# Refining a minibinder against the chaperone NapD

The target, NapD from Rhodospirillales: MPDEVHISSLIVHVRPECHQAARADIAARDGVEIHGDDAEGKMVLVLETPSEAEILGHIAAINDIPGIIATSLIYHEIDRPDAGHGIESPDQEEVTDA

The starting design, a 64-residue minibinder: SEETVVIEEKTFSAVVDEALRVIAEIEREIGKENIEYMMLELEPVEKDGEMYYRIILRYRRRPN

Predicted starting complex, target first:
């Protein structure tokens, strides 16, 4: 019963000396795919999750990996066929009253 | 309504660096709060026997 699929891109930069360990950690996460990376520690990830909360959980966990310099979430479209929705950019640290 | 930027570079590092620069420029120009969504797609492209990396950025401004 898939209700929705959230697809997001995350650009990650990790210290080069930490790249292998970070890559292994990230590759082990369900719903996270490494679509490209290089020895300089730049990585493009695609997150495919059943909800927005799981996107945020992945970002938090990735930010905790040793050597992470920066993460940039590129918000992808939510495929929700039936629901009215307000799409908000997740990388805007939103005031929660919205 | 939806705007598109296509970035192509010969190396992964270069296409990622340029994409980050373009995203920062878009955010600076229109403000993060005025972006309804932004999507990134990465794909390999072959040109004249050479492999390139292409990033496609698509974004939409919130209506005023």
């Amino acid at each position: 019963m898939p209700d929705e699929v959230h697809i997001s891109s995350l650009i990650v930069h990790v210290r080069p000396e930490c790249h292998q360990a970070a890559r292994a950690d990230i590759a082990a996460r369900d719903g996270v795919e490494i679509h490209g990376d290089d020895a300089e520690g730049k990585m493009v990830l695609v997150l495919e999750t059943p909800s927005e909360a799981e996107i945020l959980g992945h970002i938090a966990a990735i930010n905790d990996i040793p050597g992470i310099i920066a993460t940039s979430l590129i918000y992808h479209e939510i495929d929700r066929p039936d629901a009215g929705h307000g799409i908000e950019s997740p990388d805007q640290e939103e005031v929660t009253d919205a | 309504s939806e705007e598109t930027v296509v970035i192509e570079e010969k190396t992964f590092s270069a296409v990622v660096d340029e994409a980050l620069r373009v995203i920062a420029e878009i955010e600076r120009e229109i403000g993060k709060e005025n972006i309804e969504y932004m999507m990134l797609e990465l794909e390999p492209v072959e040109k004249d026997g050479e492999m390139y990396y292409r990033i496609i950025l698509r974004y939409r401004r919130r209506p005023n």

In the starting model, the binder met the target with its first helix and second strand. The helix lay across the target's Gly36 to Asp38 and Lys42 to Val44, making polar bonds with Asp38, Glu40 and Lys42, and reached on to the hydrophobic Ile11 and Ile74. From the strand, the binder's Met38, Leu40 and Leu42 covered a patch that included the target's Ile11, His35, Val44 and Ile74.

All structures and outcomes described here were computed, and none was measured. Each trial made one or two swaps in the current lead, the best design up to that point, and was compared with it.

## Trial 1: Phenylalanine 12 to tryptophan

The binder's Phe12, a helix residue resting against the target's Gly36 to Asp38 and Lys42 to Val44, became tryptophan. The swap was predicted to destabilize the complex and was dropped. The variant could not be placed reliably on the target, perhaps because the double ring was too bulky for the site.

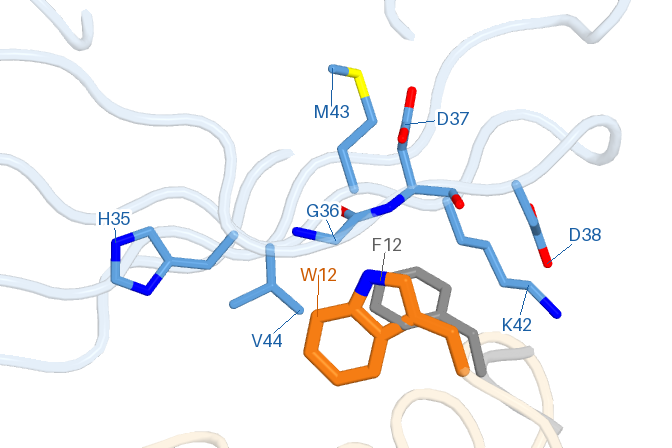
Phenylalanine 12 (gray) to tryptophan (orange), overlaid on the earlier pose, with target residues His35 to Asp38 and Lys42 to Val44 in blue. Each close-up shows one of several predicted models, with close polar atoms joined by dashes; the text counts only contacts that most of the models share.

## Trial 2: Lysine 32 to tyrosine

Tyrosine replaced Lys32, a binder loop residue that only grazed the target's Asp91 and Gln92. This was predicted to stabilize the complex, and the variant became the current lead. Tyr32 made no lasting contact with the target, so the contacts left the gain unexplained.

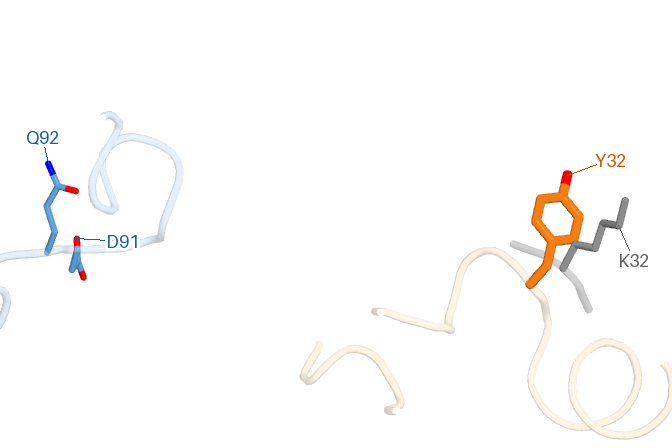
Lysine 32 to tyrosine, with the target's Asp91 and Gln92.

## Trial 3: Leucine 20 to glutamate

In the binder's helix, Leu20 leaned on the target's Ile11 before being swapped for glutamate. The prediction was a more stable complex, and the swap was kept. Glu20 still touched Ile11, and it also lay against the target's His13 and hydrogen-bonded to it. Its carbon stem probably preserved some of leucine's packing while its carboxylate reached a polar partner.

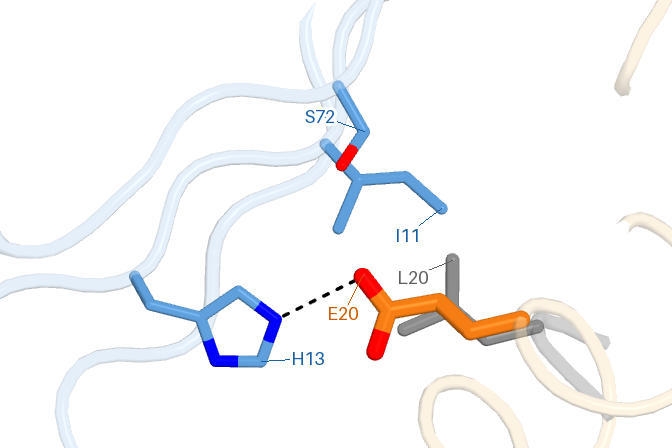
Leucine 20 to glutamate, with the target's Ile11, His13 and Ser72.

## Trial 4: Phenylalanine 12 to leucine

Leucine took the place of the binder's Phe12, whose ring spanned two target strands. Predicted stability stayed about the same, and the current lead was retained. Leu12 touched the target's Gly36 to Asp38 but not Lys42 to Val44, while the binder's Val16 gained contact with the target's Ile11. A smaller hydrophobic side chain seemed adequate, possibly helped by that extra packing.

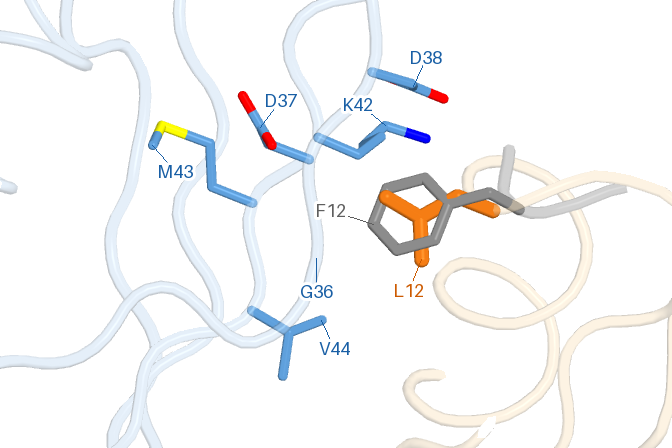
Phenylalanine 12 to leucine, with the target's Gly36 to Asp38 and Lys42 to Val44.

## Trial 5: Serine 13 to aspartate

The binder's Ser13, in the helix, hydrogen-bonded to the target's Glu40 and Lys42 and made backbone hydrogen bonds with Asp38 and Lys42. Swapping it for aspartate was predicted to destabilize the complex severely, so serine stayed. Asp13 formed a salt bridge with Lys42 but sat close to the acidic Asp38 and Glu40. Repulsion likely outweighed both that bridge and a new contact between the binder's Val16 and the target's Ile11.

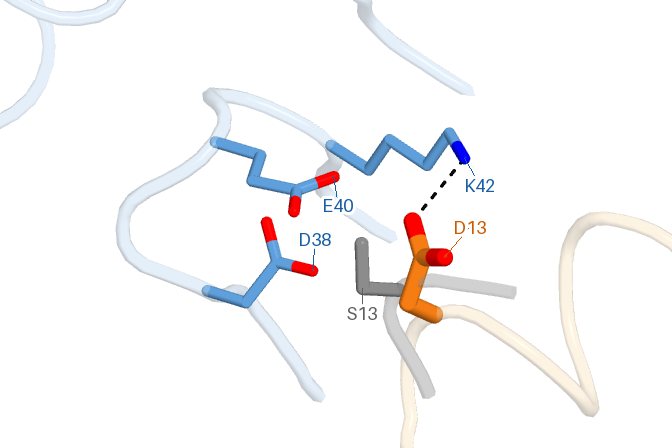
Serine 13 to aspartate, with the target's Asp38, Glu40 and Lys42.

## Trial 6: Glutamate 2 to proline and threonine 4 to alanine

The binder's Glu2, in the opening loop, became proline, and Thr4, in the first strand, became alanine. Neither had touched the target consistently. Together the swaps were predicted to stabilize the complex, and both were carried forward. The new residues also lacked steady partners, so the contacts offered no explanation, and neither swap could be credited alone.

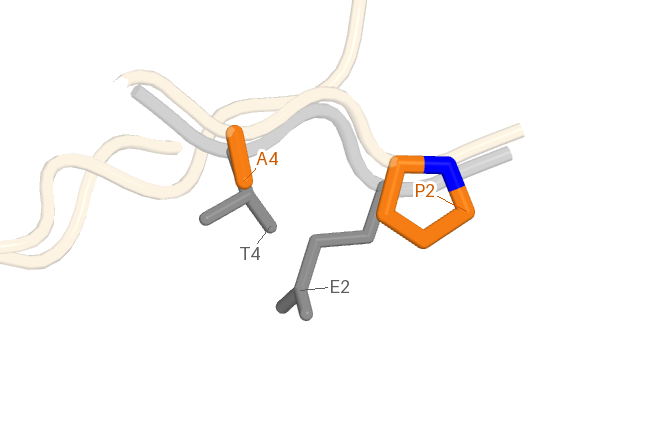
Glutamate 2 to proline and threonine 4 to alanine, with no target residue near enough to draw.

## Trial 7: Valine 16 to tyrosine and glutamate 27 to tryptophan

Tyrosine replaced the binder's Val16, which rested on the target's Lys42, and tryptophan replaced Glu27, farther along the helix and without a regular partner. A large destabilization was predicted, and both were discarded. No dependable binding pose emerged. Tyrosine may have crowded the helix off the target, though its effect could not be separated from tryptophan's.

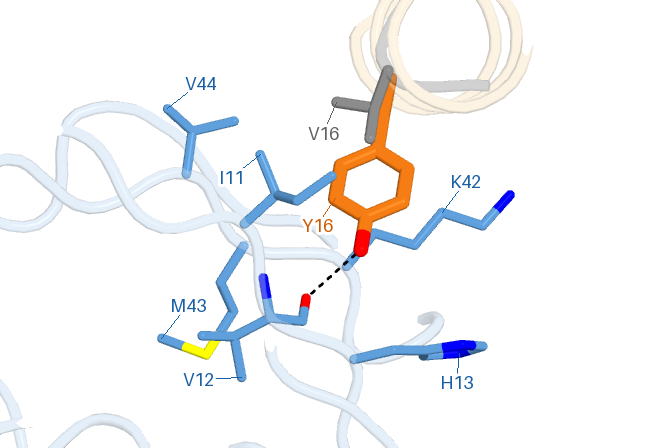
Valine 16 to tyrosine, with the target's Ile11 to His13 and Lys42 to Val44.

## Trial 8: Glutamate 27 to valine

The binder's Glu27, which had no steady hold on the target, was changed on its own to valine. This was predicted to destabilize the complex and was not adopted. Val27 found no partner either, so the contacts did not account for the loss. One possibility is that valine, which branches close to the backbone, suited the helix less well.

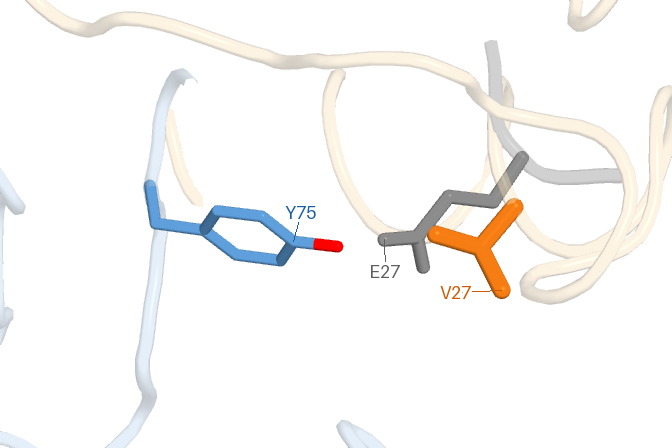
Glutamate 27 to valine, with the target's Tyr75.

## Trial 9: Glutamate 41 to arginine

Arginine replaced Glu41, a residue in the binder's second strand with no persistent target contact. The swap left predicted stability essentially unchanged, and the current lead stood. Arg41 did not engage the target either. Side chains alternate sides along a strand, so with the binder's Leu40 and Leu42 facing the target, this one probably pointed away.

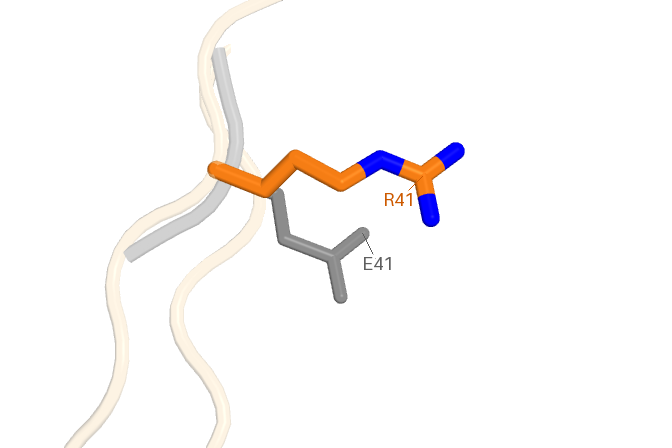
Glutamate 41 to arginine, with no target residue close enough to show.

## Trial 10: Serine 13 to alanine and glutamate 27 to glutamine

The binder's Ser13, hydrogen-bonded to the target's Glu40 and Lys42, became alanine, while its unengaged Glu27 became glutamine. The pair was predicted to destabilize the complex and was set aside. Ala13 still touched Lys42 but lost the hydrogen bonds, and Gln27 gained no steady contact. The missing hydroxyl was a plausible cause, although the other swap may have contributed.

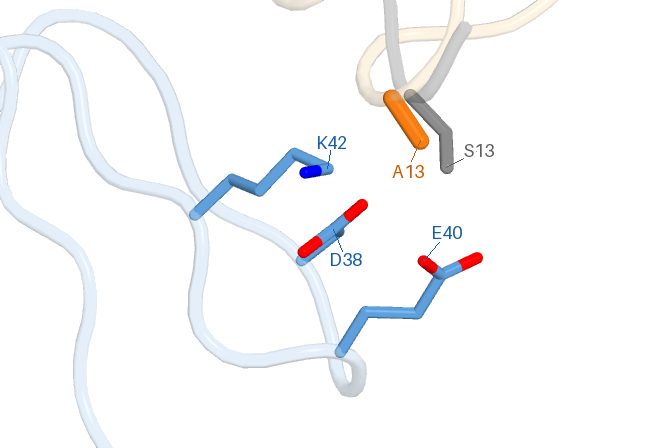
Serine 13 to alanine, with the target's Asp38, Glu40 and Lys42.

## Trial 11: Phenylalanine 12 to aspartate and glutamate 27 to aspartate

Aspartate replaced both the binder's Phe12, seated on the target's strands, and its Glu27, which lacked a partner. The complex was predicted to be far less stable, and neither swap was kept. The binder's placement became uncertain. Trading a hydrophobic ring for a negative charge beside the target's Asp37 and Asp38 was probably costly, but this trial did not isolate that change.

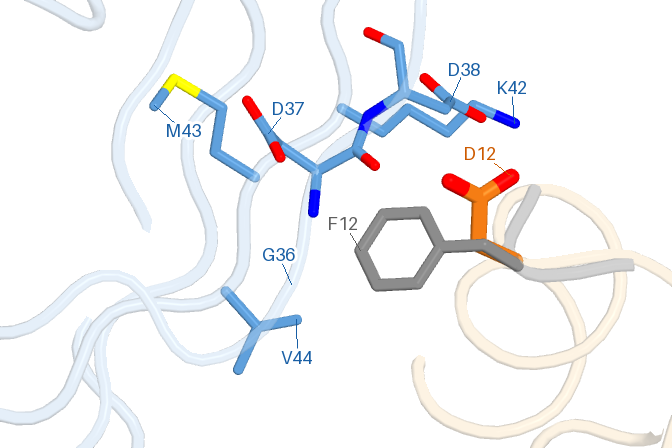
Phenylalanine 12 to aspartate, overlaid on the earlier pose, with the target's Gly36 to Asp38 and Lys42 to Val44.

## Trial 12: Phenylalanine 12 to tyrosine and leucine 40 to methionine

The binder's Phe12, in the same seat, became tyrosine, and its Leu40 became methionine. From the second strand, Leu40 had pressed against the target's Ile11 and Ile74 and made a backbone hydrogen bond with Ser9. These swaps were predicted to destabilize the complex greatly and were rejected. With no trustworthy pose, the cause stayed open: the added hydroxyl may not have fitted, or the flexible methionine may have packed less snugly.

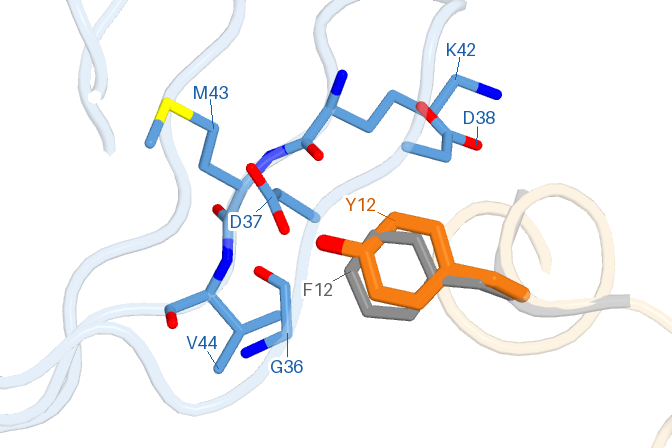
Phenylalanine 12 to tyrosine, overlaid on the earlier pose, with the target's Gly36 to Asp38 and Lys42 to Val44.

## Trial 13: Glutamate 3 to arginine and glutamate 9 to arginine

Glu3 and Glu9, both in the binder's first strand and without regular target contacts, became arginines. The combination was predicted to stabilize the complex and became the current lead.

The pose shifted. Arg3 formed a salt bridge with the target's Glu94, and Arg9 hydrogen-bonded to the backbone of the target's Ala98. New bonds between backbones joined the binder's Pro2 to Glu94, and its Ala4 to the target's Glu94 and Thr96. The two charge reversals together may have let the target's acidic tail settle alongside the binder as a paired strand.

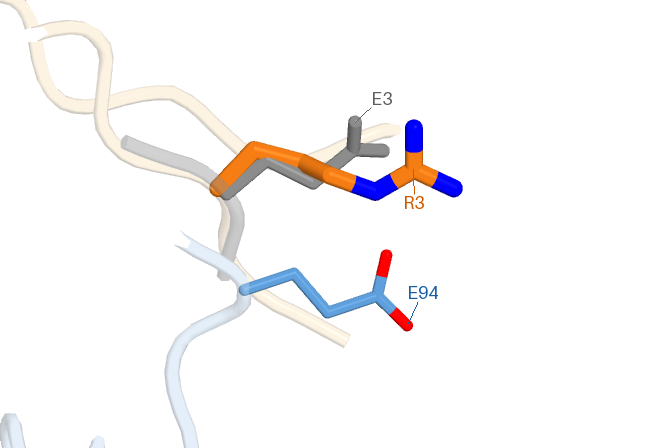
Glutamate 3 to arginine, with the old binder overlaid on the new pose and the target's Glu94 shown.

## Trial 14: Alanine 4 to glutamate

Glutamate replaced the binder's Ala4, whose backbone paired with the target's Glu94 and Thr96. Destabilization was predicted, so alanine remained. Glu4 only brushed the target's Gln92 and Glu93, and the binder's Pro2, Arg3 and Val6 also lost bonds to the tail. New contacts from the binder's Tyr32, Ile35 and Met38 to the target's Tyr75 apparently did not compensate. The added negative charge likely repelled the acidic tail.

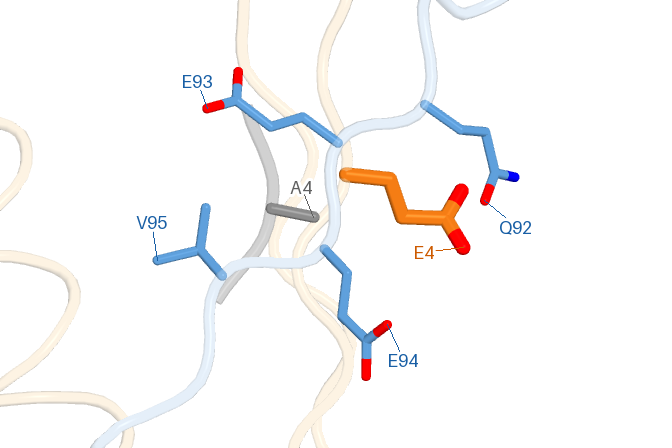
Alanine 4 to glutamate, with the target's Gln92 to Val95.

## Trial 15: Arginine 3 to alanine

The binder's Arg3, salt-bridged to the target's Glu94, was shortened to alanine. The predicted effect was roughly neutral, and the current lead kept arginine. Ala3 scarcely reached Glu94, and the binder's Pro2 lost its bond to that residue, while its Met38 gained a backbone hydrogen bond with the target's Tyr75. The salt bridge therefore seemed dispensable, or its loss was offset.

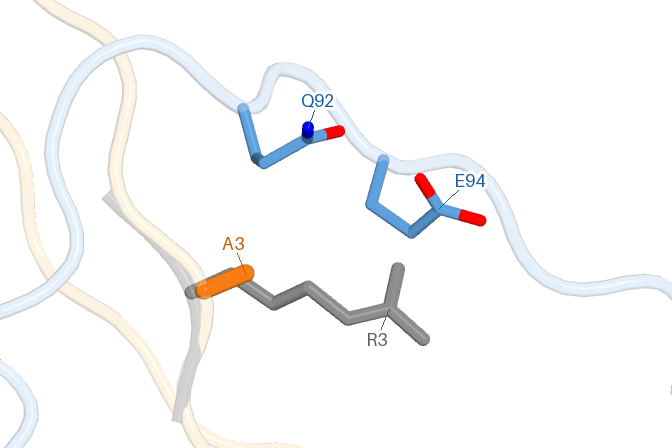
Arginine 3 to alanine, with the old binder overlaid on the new pose and the target's Gln92 and Glu94 shown.

## Trial 16: Phenylalanine 12 to serine

Serine replaced the binder's Phe12, which still covered the target's Gly36 to Asp38 and Lys42 to Val44. This single swap was predicted to destabilize the complex sharply and was dropped. The variant had no well-defined pose, suggesting that a small polar side chain could not supply the packing needed here.

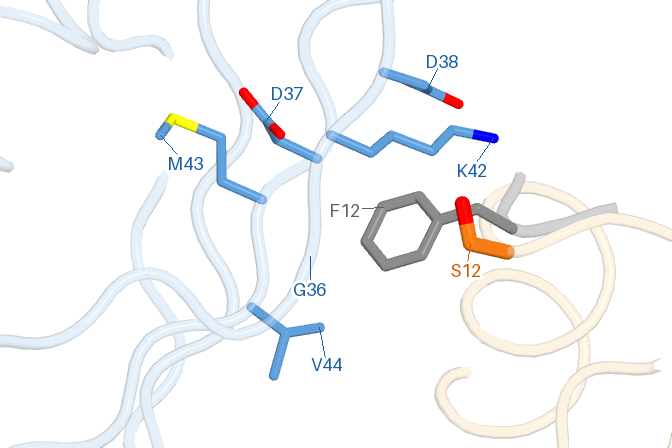
Phenylalanine 12 to serine, overlaid on the earlier pose, with the target's Gly36 to Asp38 and Lys42 to Val44.

## The resulting design

The best design overall came from trial 13: SPRAVVIERKTFSAVVDEAERVIAEIEREIGYENIEYMMLELEPVEKDGEMYYRIILRYRRRPN

It carried Pro2, Arg3, Ala4, Arg9, Glu20 and Tyr32. Its complex was predicted to be far more stable than the starting one, with a confidently modelled interface.

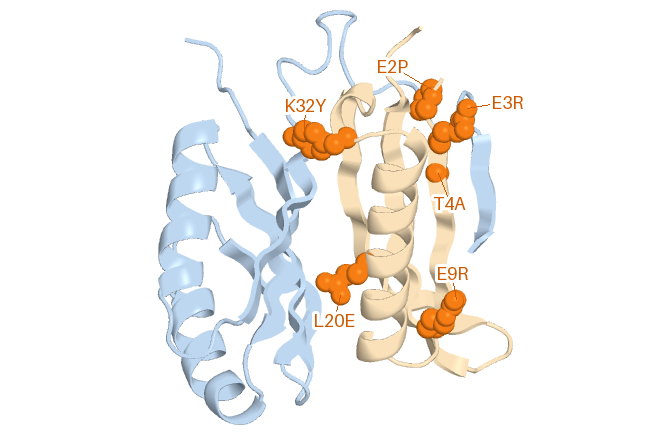
The final complex, with the target in pale blue, the binder in pale orange and side chains that differ from the start as orange spheres.

## What this target wants from a binder

On the binder's helix, the predictions favored a hydrophobic side chain of suitable size at position 12: phenylalanine or leucine, rather than bulky tryptophan or small, polar serine. They favored a neutral hydrogen-bonding serine at 13, and glutamate at 20 to reach the target's His13 while still covering Ile11. The binder's Val16 and Asp17 held the target's Lys42, and its Ile23, Met38, Leu40 and Leu42 supplied hydrophobic packing, though none of these was varied alone.

Along the binder's first strand, the predictions favored backbone pairing with the target's acidic tail. That pairing appeared when arginines replaced the glutamates at 3 and 9, although alanine then served about as well at 3. The charges to avoid were negative ones beside the target's own acidic residues, as at binder positions 4 and 13.